# Side-chain chemistry of a minibinder for a cyanobacterial DUF5069 protein

The site on this DUF5069 domain-containing protein, from unclassified Cyanobacteriota, posed a mixed chemical problem. Tryptophan, methionine and proline offered nonpolar surface, while acidic and basic side chains lay close by, so a binder had to cover the former and accommodate the latter.

Target sequence: MSPTSPREGTETVAGIGWMARMIDKARLDAQGELAQFDLVYPCPMDRRLLEQLGIDGPAFQQVVLANETDEAIVAELQSRNLLPA

Starting 94-residue minibinder: MSEKFFLFDLSESGKDDKREMKKFLKIPSKLSVSKIDYIIIREVNGEIEGVGVAERISEKKLKVVFLKSSDSNFKEKVREHIKKEFKGDVEIEV

Predicted structure:
């Protein structure tokens, strides 16, 4: 079973650009499958977004792994006051 | 008004991330990914309002190869920010 490459940087989650891509990268990284795409988590753009959210790379990755959908990830970030309700 | 600058070293970024960054930041297609060694971002109130790209020409020299901002002083702000980040150890060609 071949993993799908991360979504494009322009695709939004909760109206936030790069978020979709960062979610996919975090999940692929945890599966040991990101390197096959010649990608790194967190990259500079991931780090910029993580700073805006107020969460570090490992913590964000745990939120992603605990939640199966973008909507659930957004809800968890909102519950932590890292995104507006 | 909240103004923040970021300088990102792209030496560790994969080519696909560089291409996506180019697209996301609207860096011109004519600028080769191989010349994108540093990206400078100016944010105003959390929104990207300025983008700069620098190429490393030599150990102590950077060349700014792309600038775009609504701020007429952006060129000098980028120069100042690069000087700060490298503690004055690099020459900057714009």
């Amino acid at each position: 079973m071949s993993p799908t490459s991360p979504r494009e940087g322009t695709e939004t989650v909760a109206g936030i650009g790069w978020m979709a891509r960062m979610i996919d990268k975090a999940r692929l990284d945890a599966q040991g499958e990101l390197a096959q795409f010649d990608l790194v988590y967190p990259c500079p753009m991931d780090r910029r977004l993580l700073e805006q959210l107020g969460i570090d790379g490992p913590a964000f990755q745990q939120v992603v792994l605990a939640n199966e959908t973008d909507e659930a990830i957004v809800a968890e970030l909102q519950s932590r006051n890292l995104l507006p309700a | 008004m909240s103004e923040k600058f970021f300088l990102f070293d792209l030496s560790e970024s994969g080519k696909d991330d560089k291409r996506e960054m180019k697209k996301f930041l609207k860096i011109p297609s004519k600028l080769s990914v191989s010349k994108i060694d540093y990206i400078i971002i100016r944010e105003v109130n959390g929104e990207i309002e300025g983008v700069g790209v620098a190429e490393r020409i030599s150990e102590k020299k950077l060349k700014v190869v792309f600038l775009k901002s609504s701020d007429s002083n952006f060129k000098e702000k980028v120069r100042e920010h690069i000087k700060k980040e490298f503690k004055g150890d690099v020459e900057i060609e714009v």

All structures and binding outcomes were predicted by computer, and none was measured. Each variant carried one mutation in the binder and was compared with the parent, the best design up to that point.

## Phe24 to Asp

Phe24, in the binder's first helix, packed against target Gly17, Trp18 and Met45. As modelled, mutation to Asp greatly weakened binding, and the parent was kept. No reliable pose emerged, probably because a short, charged side chain could not replace an aromatic ring on this nonpolar patch.

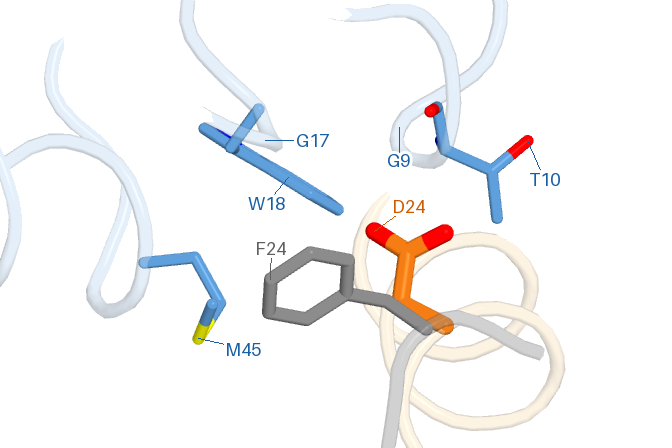
Phe24 to Asp overlaid on the parent's pose near target Gly17, Trp18 and Met45, with the old side chain gray, the new one orange and target residues blue. These views use one predicted model apiece and draw its polar contacts as dashes; the discussion ignores those that don't recur across predictions.

## Asp9 to Asn

Asp9, in the binder's first strand, only grazed target Pro44. Mutation to Asn was expected to raise affinity, and this variant became the parent.

Asn9 was equally peripheral, but binder Glu12 now packed on target Pro44 and formed a salt bridge with Arg47. Binder Leu10 and Met21 lost contact with target Pro44, as did binder Asp17 with target Cys43. The benefit thus seemed indirect: removing a charge may have let the adjoining loop settle differently.

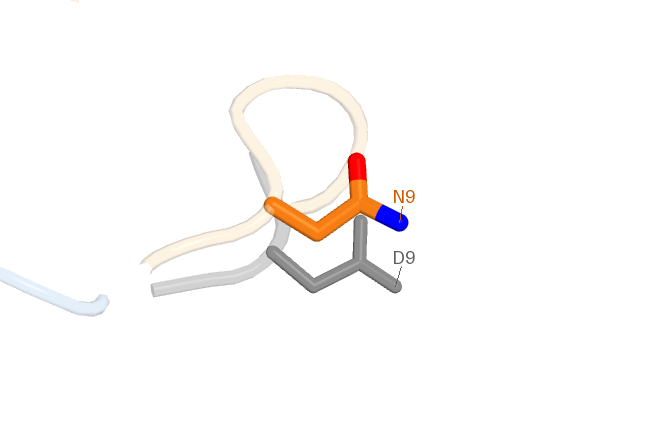
Asp9 to Asn, with no target residue near enough to be drawn.

## Glu43 to Lys

Glu43, in the binder's second strand, lay against target Arg48 and formed a salt bridge with it. Per the model, mutation to Lys probably impaired recognition severely, and it was dropped. The complex could not be placed with confidence, consistent with charge reversal turning attraction into repulsion.

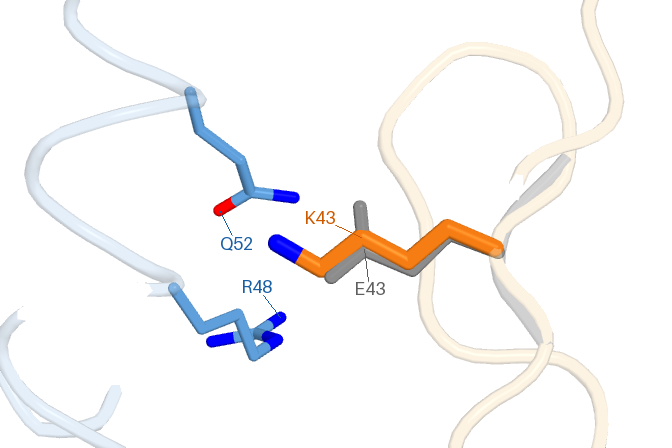
Glu43 to Lys overlaid on the parent's pose, with target Arg48 and Gln52.

## Glu12 to Ala

Binder loop residue Glu12 packed on target Pro44 and paired with Arg47. With Ala in its place, predicted engagement was impaired, so Glu stayed. Ala12 made no lasting contact. Binder Leu10 and Asp17 regained their packing on target Pro44 and Cys43, respectively, but this apparently did not make up for the missing carboxylate.

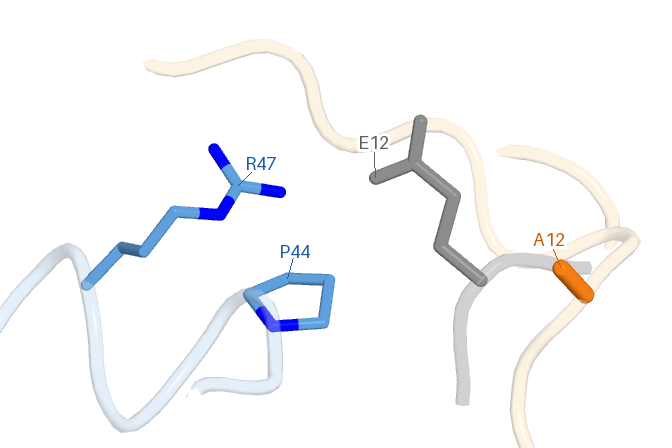
Glu12 to Ala, with target Pro44 and Arg47.

## Gly14 to Arg

Gly14, in the same binder loop, barely reached target Asp38. Mutation to Arg weakened computed binding and was not retained.

Arg14 packed on target Asp38 and Leu39 and formed a salt bridge with Asp38, and nearby binder residues gained some packing. However, binder Glu12 lost both target Pro44 and Arg47. The new ion pair may have come at the price of a more useful loop arrangement.

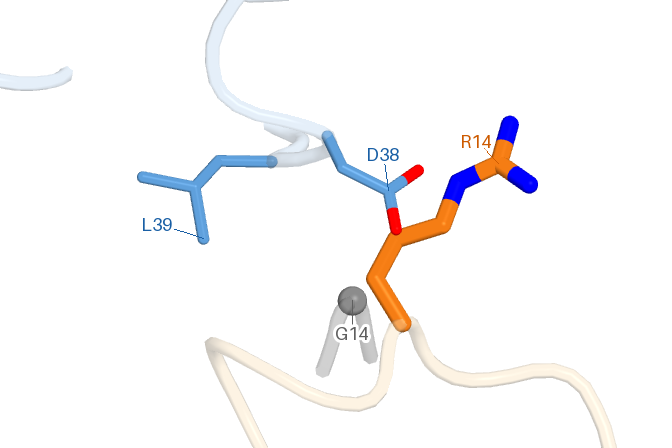
Gly14 to Arg, with target Asp38 and Leu39.

## Glu20 to Leu

Glu20, in the binder's first helix, packed on target Glu8, Trp18 and Arg21 and hydrogen-bonded to the Gly9 backbone, its charge lying close to the like charge of Glu8. Mutation to Leu was expected to lower affinity sharply, and the parent stood. No dependable pose was found. Leu removed the like charge, but its branched hydrocarbon may have suited this partly polar spot poorly.

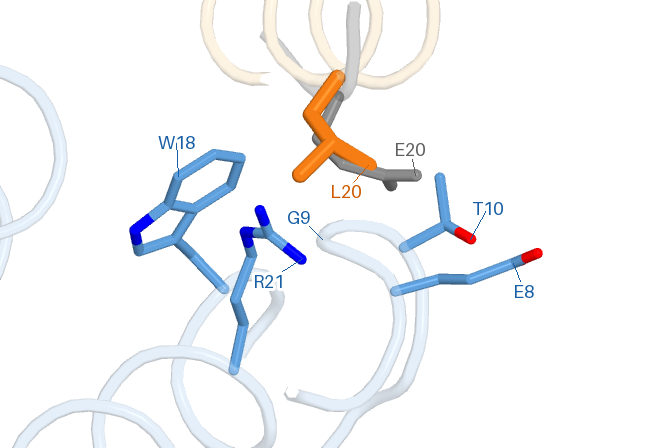
Glu20 to Leu overlaid on the parent's pose, with target Glu8, Gly9, Trp18 and Arg21.

## Lys15 to Arg

Lys15, in the same binder helix, made marginal contact with target Asp38. Per the model, mutation to Arg probably left recognition intact, and the parent was unchanged. Arg15 was just as marginal, so exchanging one long cation for another seemed to matter little.

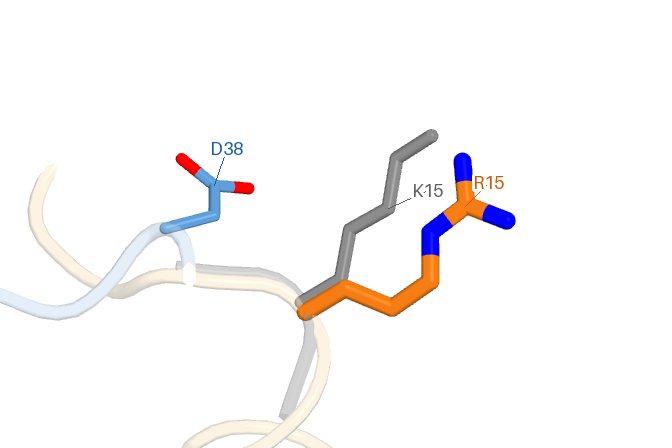
Lys15 to Arg, with target Asp38.

## Lys23 to Tyr

Binder Lys23, further along the helix, formed a salt bridge with target Glu8. When the binder took on Tyr, predicted engagement fell, and Lys was kept. Tyr23 found no steady partner, although binder Asp17 regained target Cys43. Losing a positive charge near both target Glu8 and binder Glu20 was a plausible cause.

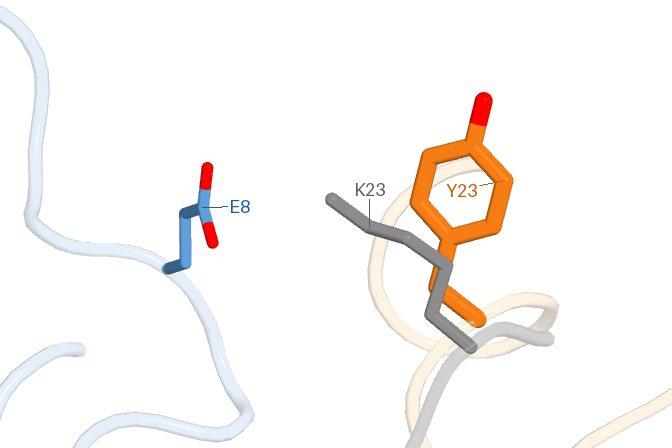
Lys23 to Tyr, with target Glu8.

## Ser13 to Val

Binder loop residue Ser13 brushed target Cys43 and Pro44. Mutation to Val left modelled binding about the same and was not carried forward. Val13 packed on target Pro44, but binder Glu12, Phe8 and Phe6 lost packing on target Pro44, Arg48 and Glu51, respectively. Gain and losses appeared to cancel.

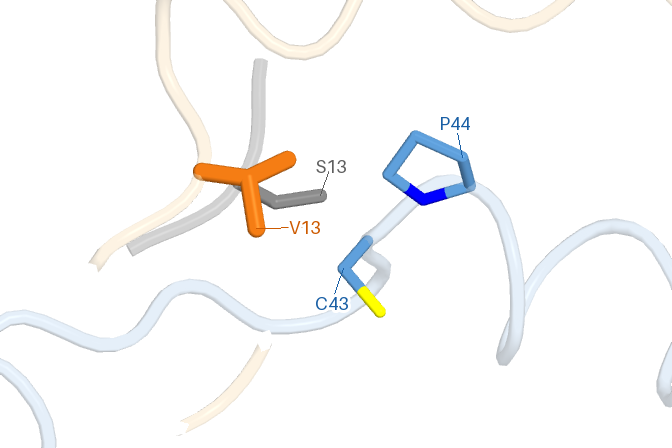
Ser13 to Val, with target Cys43 and Pro44.

## Glu20 to Met

Binder Glu20 sat among target Glu8, Trp18 and Arg21, hydrogen-bonded to the Gly9 backbone. Mutation to Met was expected to lower affinity greatly and was discarded.

Met20 kept only the packing on target Arg21. Binder Phe24 gained target Gly9, but binder Glu12 lost its contacts. Even a flexible nonpolar chain thus seemed a poor substitute for a group able to bond to the backbone.

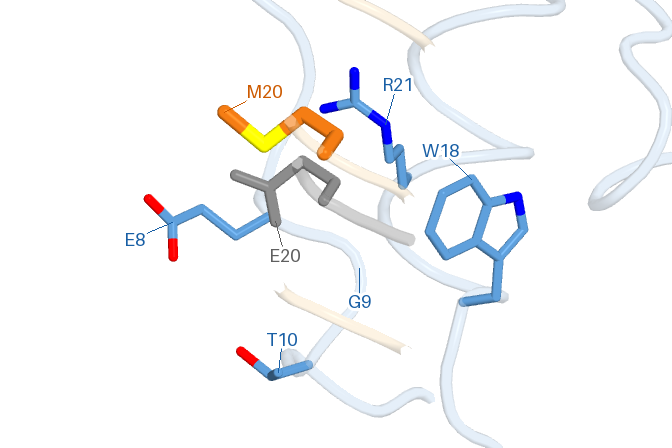
Glu20 to Met, with target Glu8, Gly9, Trp18 and Arg21.

## Met21 to Leu

Met21, in the binder's first helix, rested on target Met45. Per the model, mutation to Leu probably impaired recognition markedly, so Met remained. Leu21 touched both target Trp18 and Met45, while binder Glu12 lost target Pro44 and Arg47. The local contacts did not explain so large a drop, though branching may have shifted how the helix sat.

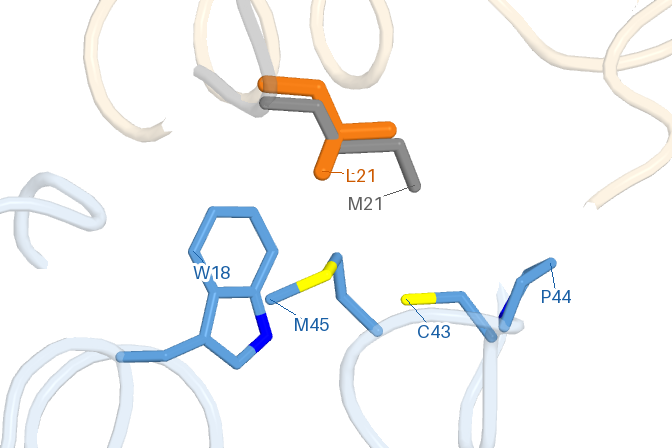
Met21 to Leu, with target Trp18, Pro44 and Met45.

## Gly14 to Ala

Binder Gly14 lay at the edge of contact with target Asp38. With Ala there, engagement was predicted to suffer, and the parent was retained. Ala14 packed on target Asp38, but binder Glu12 again lost its partners. Since a methyl group did this just as Arg had, the loop may have needed glycine's backbone freedom.

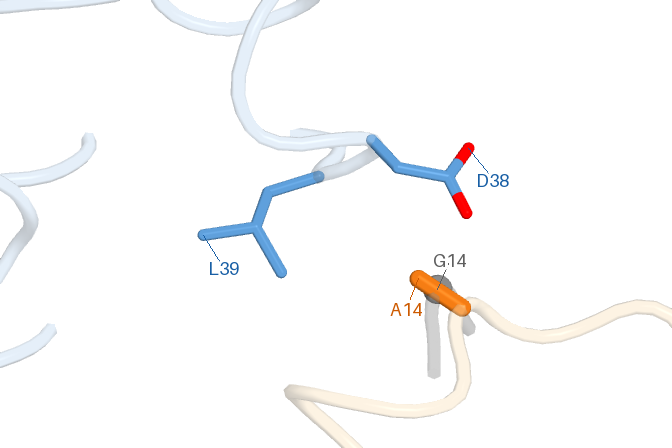
Gly14 to Ala, with target Asp38 and Leu39.

## Phe24 to Ile

Binder Phe24 covered target Gly17, Trp18 and Met45. Mutation to Ile greatly weakened predicted binding and was set aside. As with Asp, the pose was uncertain. Hydrophobicity alone appeared insufficient, suggesting that the patch needed the reach and flat face of the ring.

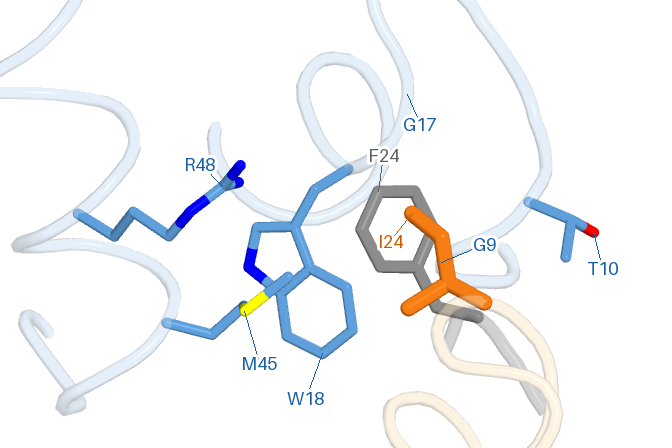
Phe24 to Ile overlaid on the parent's pose, with target Gly17, Trp18 and Met45.

## Glu20 to Trp

Binder Glu20 contacted target Glu8, Gly9, Trp18 and Arg21. Mutation to Trp was expected to reduce affinity steeply, and the parent stayed. The model gave no trustworthy pose, plausibly because the indole was too bulky to fit among these residues.

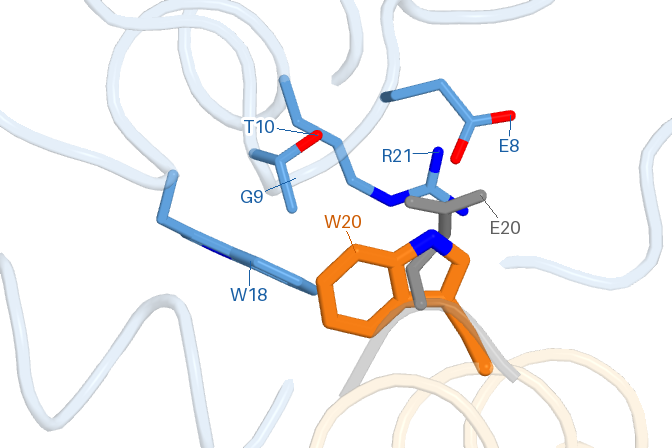
Glu20 to Trp overlaid on the parent's pose, with target Glu8, Gly9, Trp18 and Arg21.

## Glu20 to Ser

Binder Glu20 bonded to the target's Gly9 backbone and packed on Trp18, Arg21 and the like-charged Glu8. Per the model, mutation to Ser probably enhanced recognition, and this variant became the parent.

Ser20 kept the Gly9 bond and the packing on Trp18 and Arg21, and it hydrogen-bonded to Glu8. Binder Asp16 gained a backbone hydrogen bond to target Arg21, and binder Asp17 packed on target Lys25 and Cys43, although binder Lys23 lost its salt bridge. Unlike Leu, Met or Trp, the small hydroxyl side chain apparently relieved repulsion while preserving the polar fit.

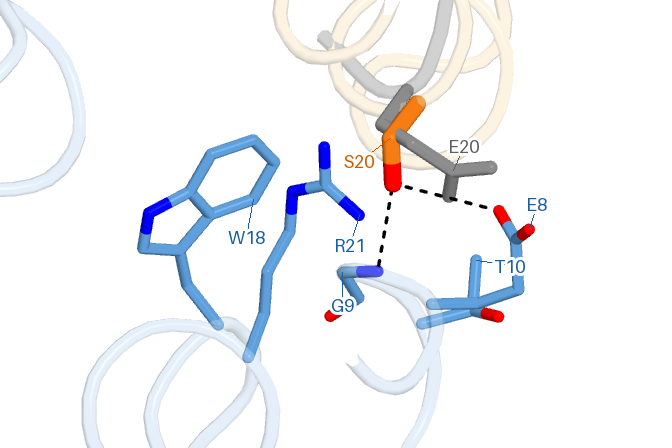
Glu20 to Ser, with target Glu8, Gly9, Trp18 and Arg21.

## Phe8 to Leu

Phe8, in the binder's first strand, packed on target Pro44. When the binder took on Leu, predicted engagement was greatly enhanced, and this variant became the parent.

Leu8 reached both target Pro44 and Met45. Binder Asp16 gained a backbone-to-backbone hydrogen bond with target Asp38, and binder Ile41 packed on target Arg48, while binder Glu43 lost its packing there. The smaller side chain may have let the two surfaces seat more closely.

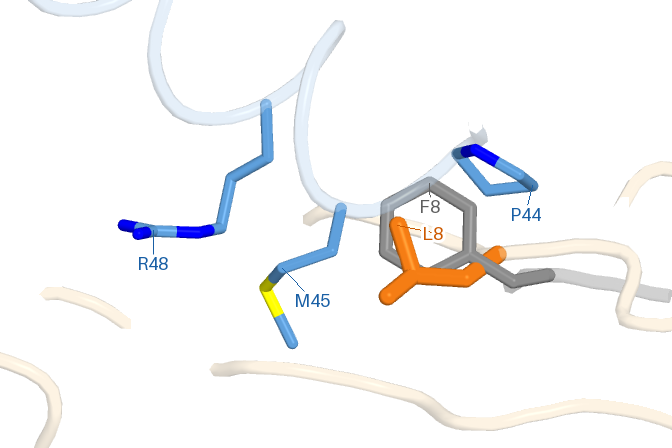
Phe8 to Leu, with target Pro44, Met45 and Arg48.

## Glu12 to Gln

Binder Glu12 still packed on target Pro44 and paired with Arg47. Mutation to Gln greatly weakened modelled binding, and Glu was kept.

Gln12 held no steady contact. Binder Leu10 returned to target Pro44, but binder Lys15 and Asp16 lost their backbone-to-backbone bonds with target Asp38, and Asp16 its backbone bond to target Arg21. Because Gln resembles Glu in size, this result and that for Ala pointed to the charge as the loop's anchor.

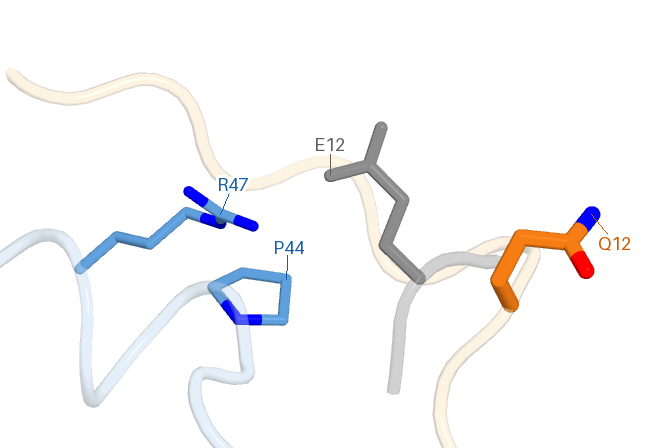
Glu12 to Gln, with target Pro44 and Arg47.

## What the predictions favored

The best design combined Asp9 to Asn, Glu20 to Ser and Phe8 to Leu. It had a confidently modelled interface and was predicted to bind far better than the starting design.

Final sequence: MSEKFFLLNLSESGKDDKRSMKKFLKIPSKLSVSKIDYIIIREVNGEIEGVGVAERISEKKLKVVFLKSSDSNFKEKVREHIKKEFKGDVEIEV

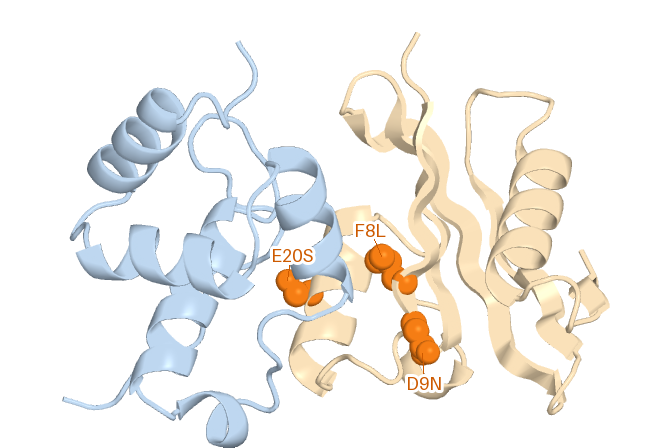
The final complex, with the target pale blue, the binder pale orange and the side chains that differ from the start as orange spheres.

Over the target's nonpolar Trp18, Pro44 and Met45, the predictions favored specific binder shapes: a Phe ring at position 24, unbranched Met at 21, and Leu over Phe at 8. Binder position 20 was best filled by a small hydrogen-bond donor facing target Glu8 and Gly9.

Around this core, the predictions favored Glu at binder positions 12 and 43, opposite target Arg47 and Arg48, supported by Asn at 9 and Gly at 14. Binder Asp16 and Asp17 paired with target Arg21, and Asp17 also with Lys25, though neither was varied. Binder positions 13 and 15 tolerated the substitutions tried.

The changes to avoid in the binder were neutralizing Glu12, reversing the charge of Glu43, placing a large nonpolar residue at 20, removing the ring at 24 and, with Glu20 present, replacing Lys23 with Tyr. Added contacts at 14 or 21 brought no predicted benefit when they came with the loss of the salt bridge between binder Glu12 and target Arg47.